# Mutating a nanobody against a TfoX/Sxy family protein

The target is a TfoX/Sxy family protein from Rhodospirillales, possibly a single domain of it.

Target sequence: MARDKTSPLFPGVGPVTEQRLIAVGIGDLAALRKLGAAKAYQRLKFRYDKAVTLNALYGLEAVLLGCHWQAIPSARKDALKKAVRDSERDQGR

Starting nanobody, numbered sequentially along the chain: QVQLVESGGGLVQAGGSLRLSCAASGFTVSKNIMAWYRQAPGKEREWVAAIDSGSGYTKYADSVKGRFTISRDNAKNTVYLQMNSLKPEDTAVYYCYVYYSGSYWGQGTQVTVSA

Here is the predicted structure of the unmutated complex.
Amino acid sequence: MARDKTSPLFPGVGPVTEQRLIAVGIGDLAALRKLGAAKAYQRLKFRYDKAVTLNALYGLEAVLLGCHWQAIPSARKDALKKAVRDSERDQGR
Amino acid sequence: QVQLVESGGGLVQAGGSLRLSCAASGFTVSKNIMAWYRQAPGKEREWVAAIDSGSGYTKYADSVKGRFTISRDNAKNTVYLQMNSLKPEDTAVYYCYVYYSGSYWGQGTQVTVSA
């Protein structure tokens, strides 16, 4: 008998994002924490392109901070967006 | 309804090979992301490899890259993990995983690699 539902690999992450994290080599919350939200988002964006938006970035950061995504400080959101923009420039659009 | 049944584990000497199988039912493997995880005694479960839906894009943990290959046979609704050049450090229970309206794990299959 297959094991039934167990504790989520990424508590607080939505089901689609969890599946995509696993597909791009981010296998659990500890791995996500080590990589950080910006780099995780970039792997997701690279693989899934238009299906992945900044809401995913904020959702990942919220999970790592242990808060609701709406509670992320504006300065932190700006820093995340800057990190993503800088990395996209470096990788060639 | 979702079931994952692993097989193919066993005892092998270092440098040897094993092929793990994960027979799936209750969903279509090619339409879902499938992954292998492993757990060694006293350690946390770790991600090993994944194969994406549709295209079959694959990804591997650095520790197994170049030695392990994940694949699937859509006609048999089965996912495989070919493990070559096995090391004692690969000793673990290997689990097949899918997210299909919830996390589902197989029962696990023991792989033991002797020095």

All structures and binding effects here are model predictions, and none is an experimental measurement.

## Tyr97→Asp and Tyr99→Trp

Can two CDR3 tyrosines change together? The binder's Tyr97 rests on target Leu9 and Ile22 and hydrogen-bonds to Glu18, while Tyr99 lies against target Pro15, Glu18 and Gln19.

The calculation strongly disfavors this mutant and finds no reliable placement for it. Asp97 may be repelled by Glu18, but either mutation could be responsible.

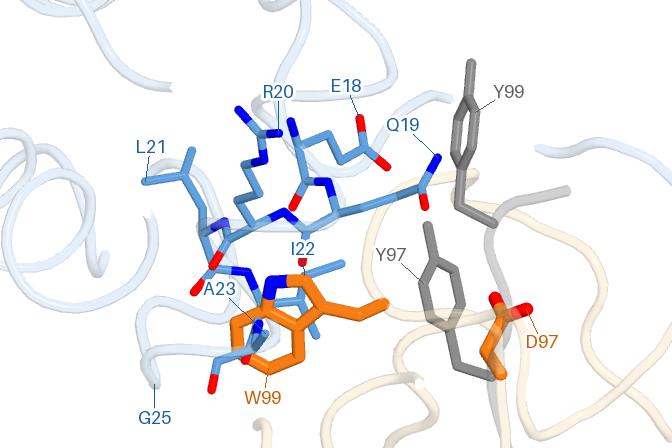
Tyr97→Asp and Tyr99→Trp overlaid on the earlier pose near target Glu18, Gln19 and Ile22, with old side chains gray, new ones orange and target residues blue. Each close-up shows one of several predicted models, with close polar atoms joined by dashes; the discussion ignores those that don't recur across predictions.

## Tyr99→Arg

What if only Tyr99, the neighbor of target Pro15, Glu18 and Gln19, becomes arginine?

The mutant ranks better and becomes the incumbent, the design to beat. Arg99 still touches Pro15 and Glu18, adds a salt bridge to Glu18, and hydrogen-bonds to Gln19 through its backbone. The charge pairing plausibly outweighs a hydrogen bond that binder Trp47 loses as the nanobody repositions.

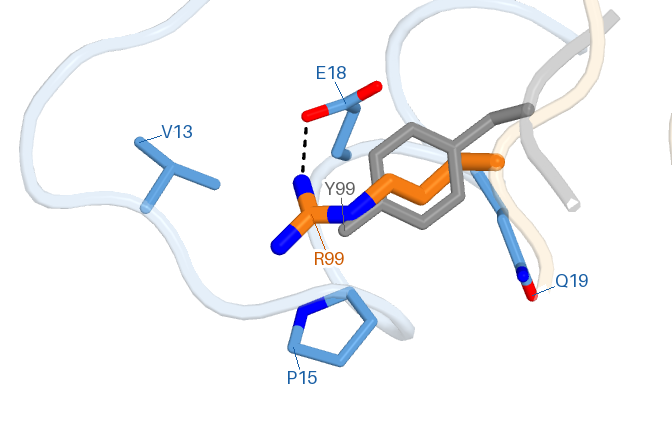
Tyr99→Arg with target Val13, Pro15, Glu18 and Gln19.

## Asp52→Leu and Ser103→Tyr

How do larger, less polar side chains fare? Asp52 in CDR2 forms a salt bridge with target Arg47 and a hydrogen bond with Tyr48. Ser103 in CDR3 only grazes target Glu18.

This is a predicted gain, and both mutations join the incumbent. The nanobody settles differently, with Leu52 against target Ala23 and Tyr103 spread across Asp4, Thr6, Ser7, Pro8 and Glu18. That broad surface may compensate for the lost salt bridge, though the two effects cannot be separated.

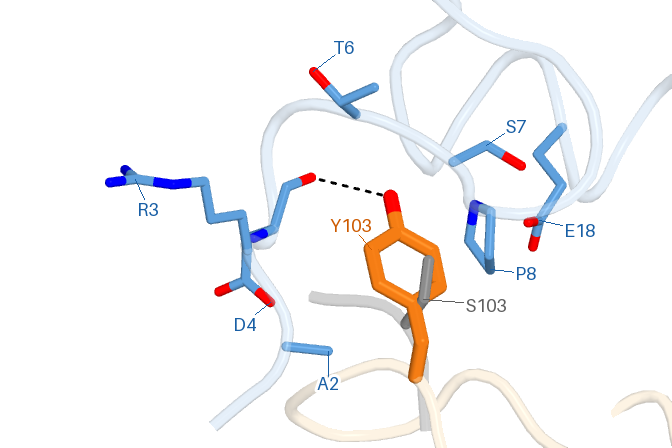
Ser103→Tyr with target Asp4, Thr6, Ser7, Pro8 and Glu18.

## Ile33→Trp and Tyr103→Lys

What about a large ring in CDR1 and a positive charge in CDR3? Ile33 touches target Gln19, and Tyr103 covers the target's N-terminal stretch and Glu18.

The pair ranks far worse, with no dependable binding mode. Tryptophan may crowd the Gln19 helix, and lysine gives up a flat packing surface.

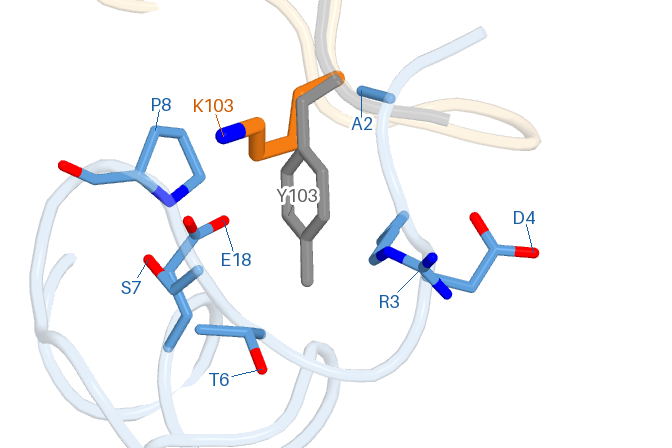
Tyr103→Lys overlaid on the earlier pose near target Asp4, Pro8 and Glu18.

## Ile33→Val

Does it matter if Ile33, lying against target Gln19, loses one carbon?

The predicted loss is large. Val33 touches target Ile22 instead, while binder Arg99 leaves Gln19 and binder Trp47 leaves target Asp28. In this Leu52 background, the shorter side chain seems to unsettle the surrounding fit.

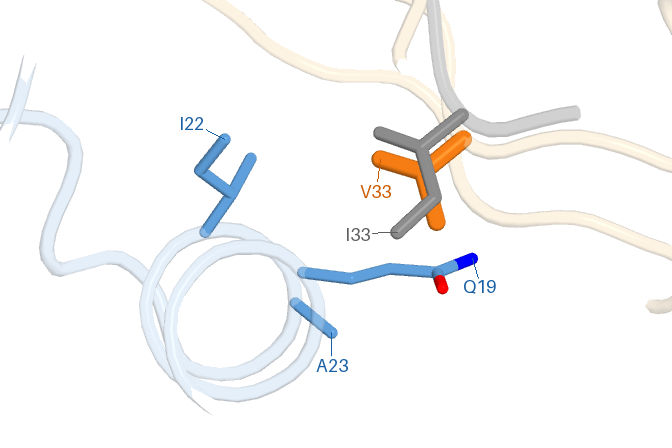
Ile33→Val with target Gln19, Ile22 and Ala23.

## Leu52→Arg and Arg99→Leu

Can these two residues trade places? Leu52 contacts target Ala23, and Arg99 now sits against target Pro15 and Gln19.

The swap is predicted to be strongly deleterious. Leu99 retains those neighbors but cannot pair with an acid. Arg52 hydrogen-bonds to Ala23's backbone yet lands close to target Arg47, so repulsion is a likely contributor.

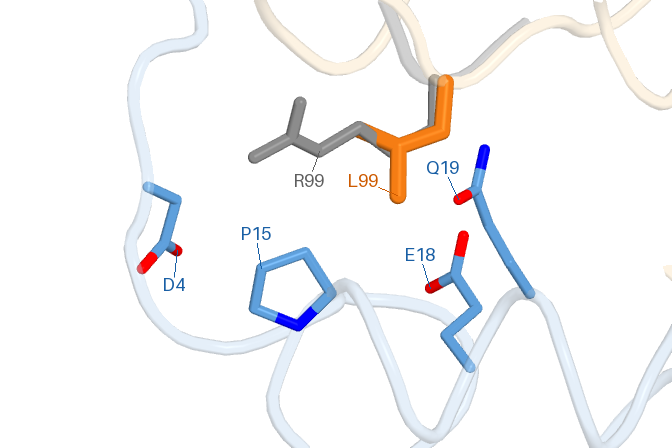
Arg99→Leu with target Pro15, Glu18 and Gln19.

## Ile33→Phe

Is phenylalanine a match for the spot where Ile33 meets target Gln19?

It ranks far worse, and no trustworthy complex emerges. With only one mutation involved, a reasonable inference is that a rigid ring fits poorly against this helix.

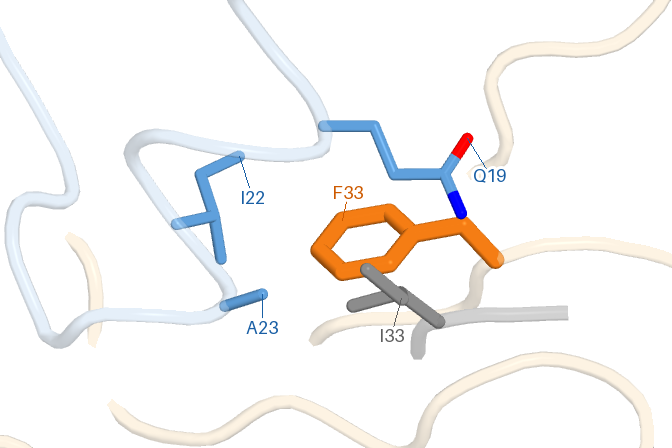
Ile33→Phe with target Gln19, Ile22 and Ala23.

## Tyr97→Phe and Tyr103→Arg

Could a charge stand in for a hydroxyl near target Glu18? Tyr97 hydrogen-bonds to that acid and touches Leu9, while Tyr103 spans Glu18 and the N-terminal stretch.

The calculation heavily disfavors the exchange. Phe97 keeps only Leu9, and Arg103 loses target Asp4 and Thr6. Both Arg103 and binder Arg99 form salt bridges with Glu18, which apparently cannot replace the missing hydrogen bond and packing.

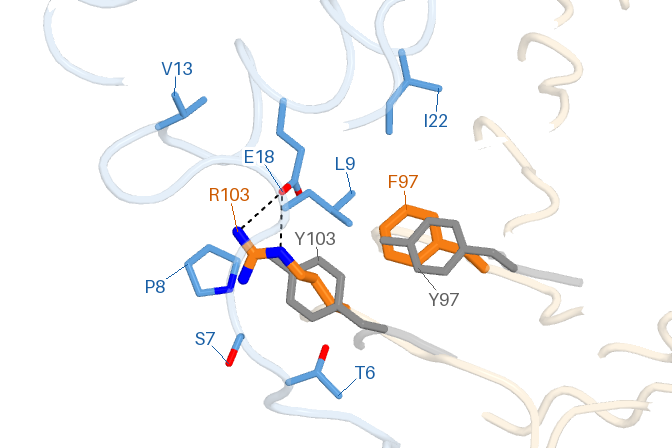
Tyr97→Phe and Tyr103→Arg with target Pro8, Leu9 and Glu18.

## Arg99→Asn and Tyr103→Leu

What happens with smaller, neutral residues here? Arg99 lies on target Pro15 and Gln19, and Tyr103 on the patch around Pro8.

A large predicted loss follows, and the placement becomes uncertain. Both replacements have less reach, but their separate costs are unknown.

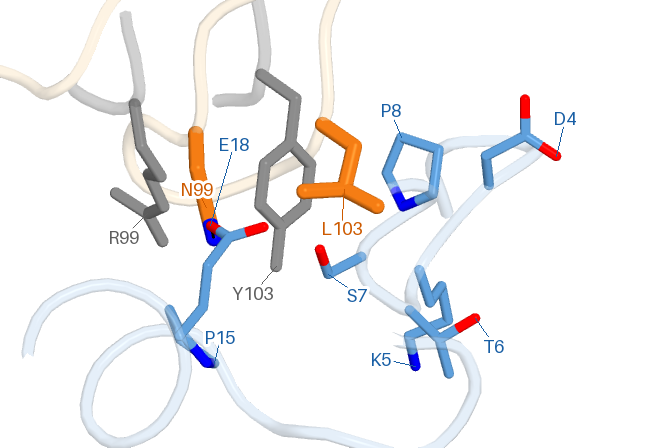
Arg99→Asn and Tyr103→Leu with target Pro8, Pro15 and Glu18.

## Leu52→Thr and Tyr103→Asp

Would short polar groups suit Leu52's place on target Ala23 and Tyr103's place between target Asp4 and Glu18?

The mutant ranks far below the incumbent and has no convincing docked structure. Asp103 would bring negative charge to an acidic patch, though Thr52 may share the blame.

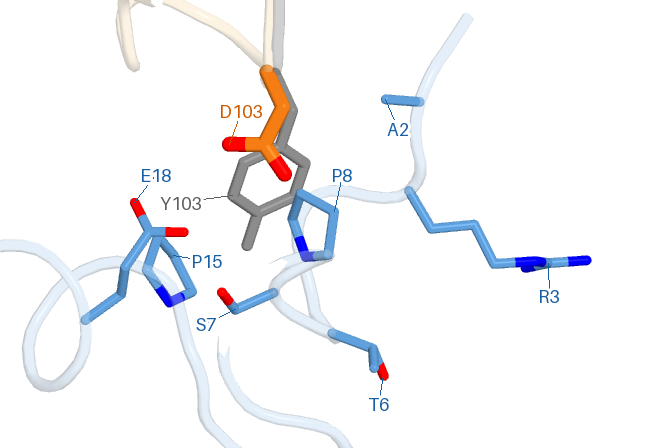
Tyr103→Asp overlaid on the earlier pose near target Thr6, Pro8 and Glu18.

## Tyr103→Ile

Can isoleucine take over Tyr103's contacts with the target's N-terminal stretch and Glu18?

The mutation is strongly disfavored by the calculation. Ile103 reaches only Pro8, and a regained salt bridge from binder Arg99 to Glu18 does not rescue it. This suggests that tyrosine's breadth matters here beyond simple hydrophobicity.

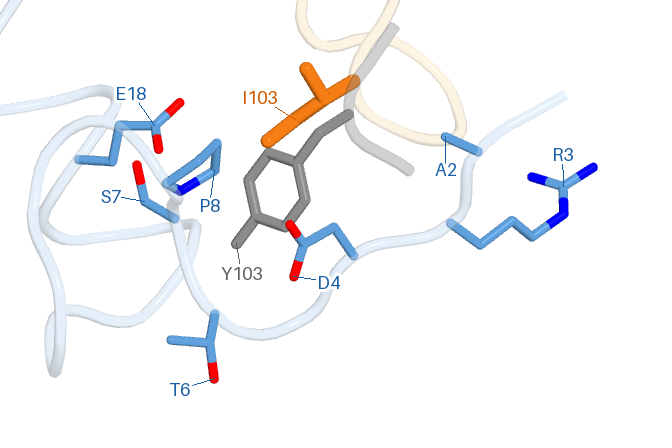
Tyr103→Ile with target Asp4, Thr6, Ser7, Pro8 and Glu18.

## Tyr97→Leu

How does leucine compare with Tyr97, which touches target Leu9 and hydrogen-bonds to Glu18?

It ranks far worse, leaving the binding mode unresolved. Like the aspartate and phenylalanine tried here, leucine probably cannot supply both a packing surface and a hydrogen-bond donor.

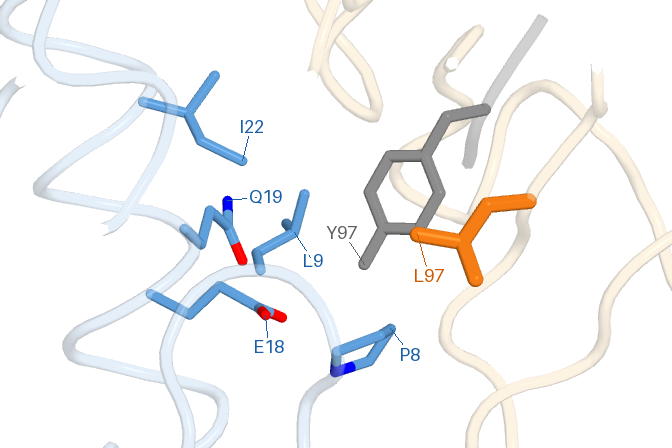
Tyr97→Leu with target Leu9, Glu18 and Ile22.

## Arg99→Leu and Tyr103→Asp

What comes of combining these mutations? Arg99 contacts target Pro15 and Gln19, while Tyr103 extends from target Asp4 to Glu18.

The combination is predicted to be highly deleterious, with no credible fit. Removing a positive charge and adding a negative one likely suits the Glu18 region poorly.

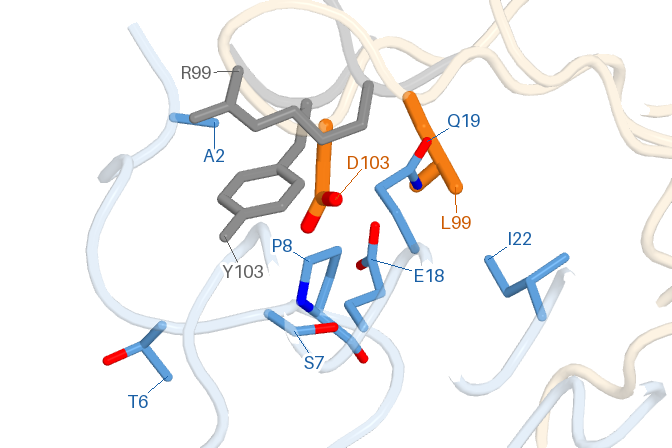
Arg99→Leu and Tyr103→Asp overlaid on the earlier pose near target Pro8, Glu18 and Gln19.

## Ile33→Val and Leu52→Asp

What if valine comes with the original aspartate? In the incumbent, Ile33 touches target Gln19 and Leu52 touches target Ala23.

The calculation favors the pair, and both are carried forward. The nanobody shifts, and Asp52 recovers its salt bridge to target Arg47 and hydrogen bond to Tyr48. Val33 nestles against Gln19, Ile22 and Ala23, with a backbone hydrogen bond to Gln19. Binder Asn32 also bonds to Gln19, and binder Trp47 and Ala50 engage Ile22.

Valine alone was a large predicted loss, so its value depends on position 52. Asp52 probably anchors an orientation in which the shorter side chain fits.

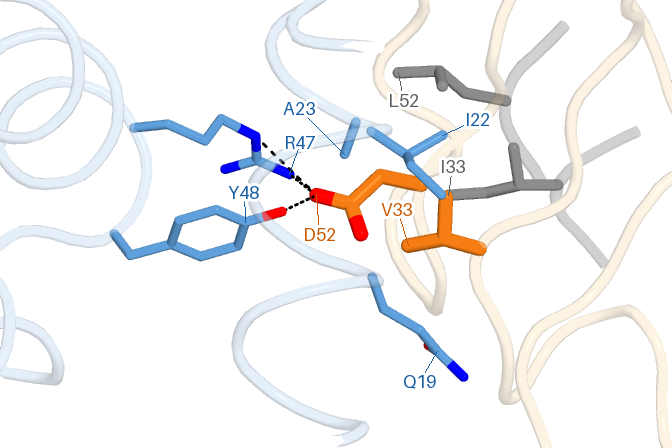
Ile33→Val and Leu52→Asp with target Gln19, Ile22, Ala23, Arg47 and Tyr48.

## Val33→Leu

Does leucine suit the site Val33 occupies against target Gln19, Ile22 and Ala23?

The mutant ranks worse. Leu33 keeps the same contacts, but binder Asn32 loses Gln19, and binder Trp47 and Ala50 lose Ile22. The extra bulk may hold these neighbors away from the helix.

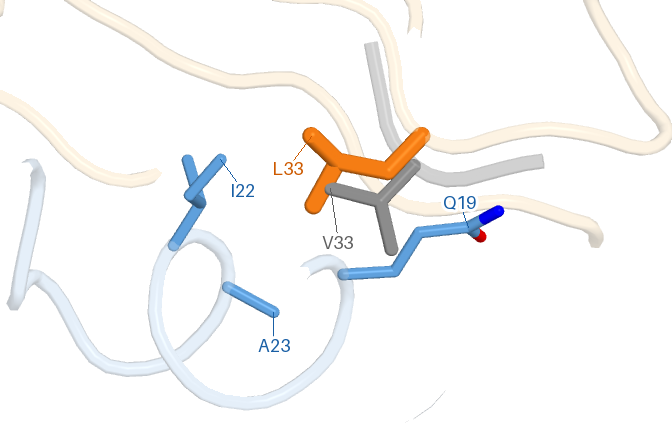
Val33→Leu with target Gln19, Ile22 and Ala23.

## Tyr57→Trp

What does a larger ring do where CDR2's Tyr57 leans on target Arg47?

The change is predicted to be about neutral, so the incumbent stays. Trp57 keeps Arg47 and also reaches target Val24, without evident benefit. Either ring seems adequate.

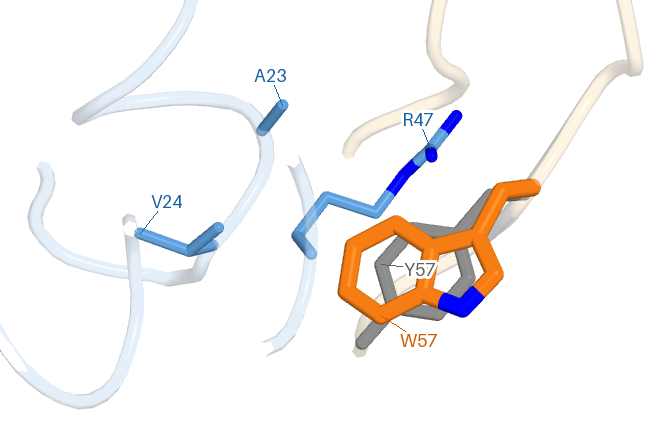
Tyr57→Trp with target Ala23, Val24 and Arg47.

## What the predictions favor for this target

The best design carries Ile33→Val, Tyr99→Arg and Ser103→Tyr, with Asp52 restored. It ranks far better than the start, and its interface is predicted with confidence.

Final sequence: QVQLVESGGGLVQAGGSLRLSCAASGFTVSKNVMAWYRQAPGKEREWVAAIDSGSGYTKYADSVKGRFTISRDNAKNTVYLQMNSLKPEDTAVYYCYVRYSGYYWGQGTQVTVSA

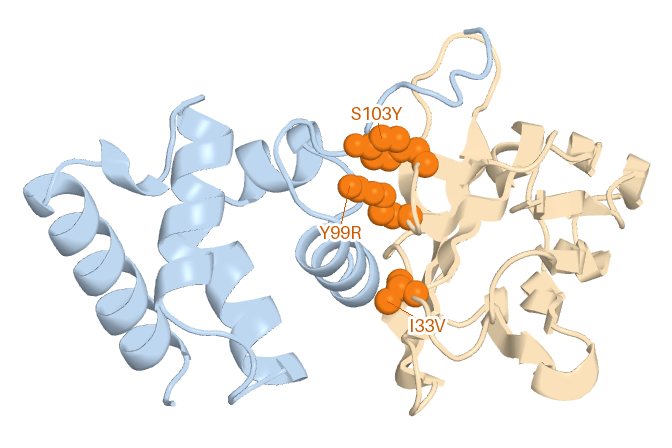
The final complex, with the target pale blue, the binder pale orange and side chains that differ from the start as orange spheres.

Around target Glu18, the predictions favor binder Tyr97, which combines a hydrogen bond with packing on Leu9 and Ile22, and Arg99, which supplies a salt bridge. Tyrosine is also preferred at binder position 103, although it touches only target Pro8 in the final model, so its earlier broad contacts may not fully explain its value.

Against target Gln19, Ile22 and Ala23, binder position 33 does best with a compact, branched side chain. The favored pairing is valine there with Asp52, which engages target Arg47 and Tyr48. Position 57 accepts tyrosine or tryptophan, while framework Tyr37, Trp47 and Trp105 provide further contacts that no mutant tests.

The calculations argue against bulk at binder position 33, Val33 alongside Leu52, and aliphatic replacements for Tyr97 or Tyr103. Acids near target Glu18 and a positive charge near target Arg47 also look unfavorable, though that evidence comes only from paired mutations.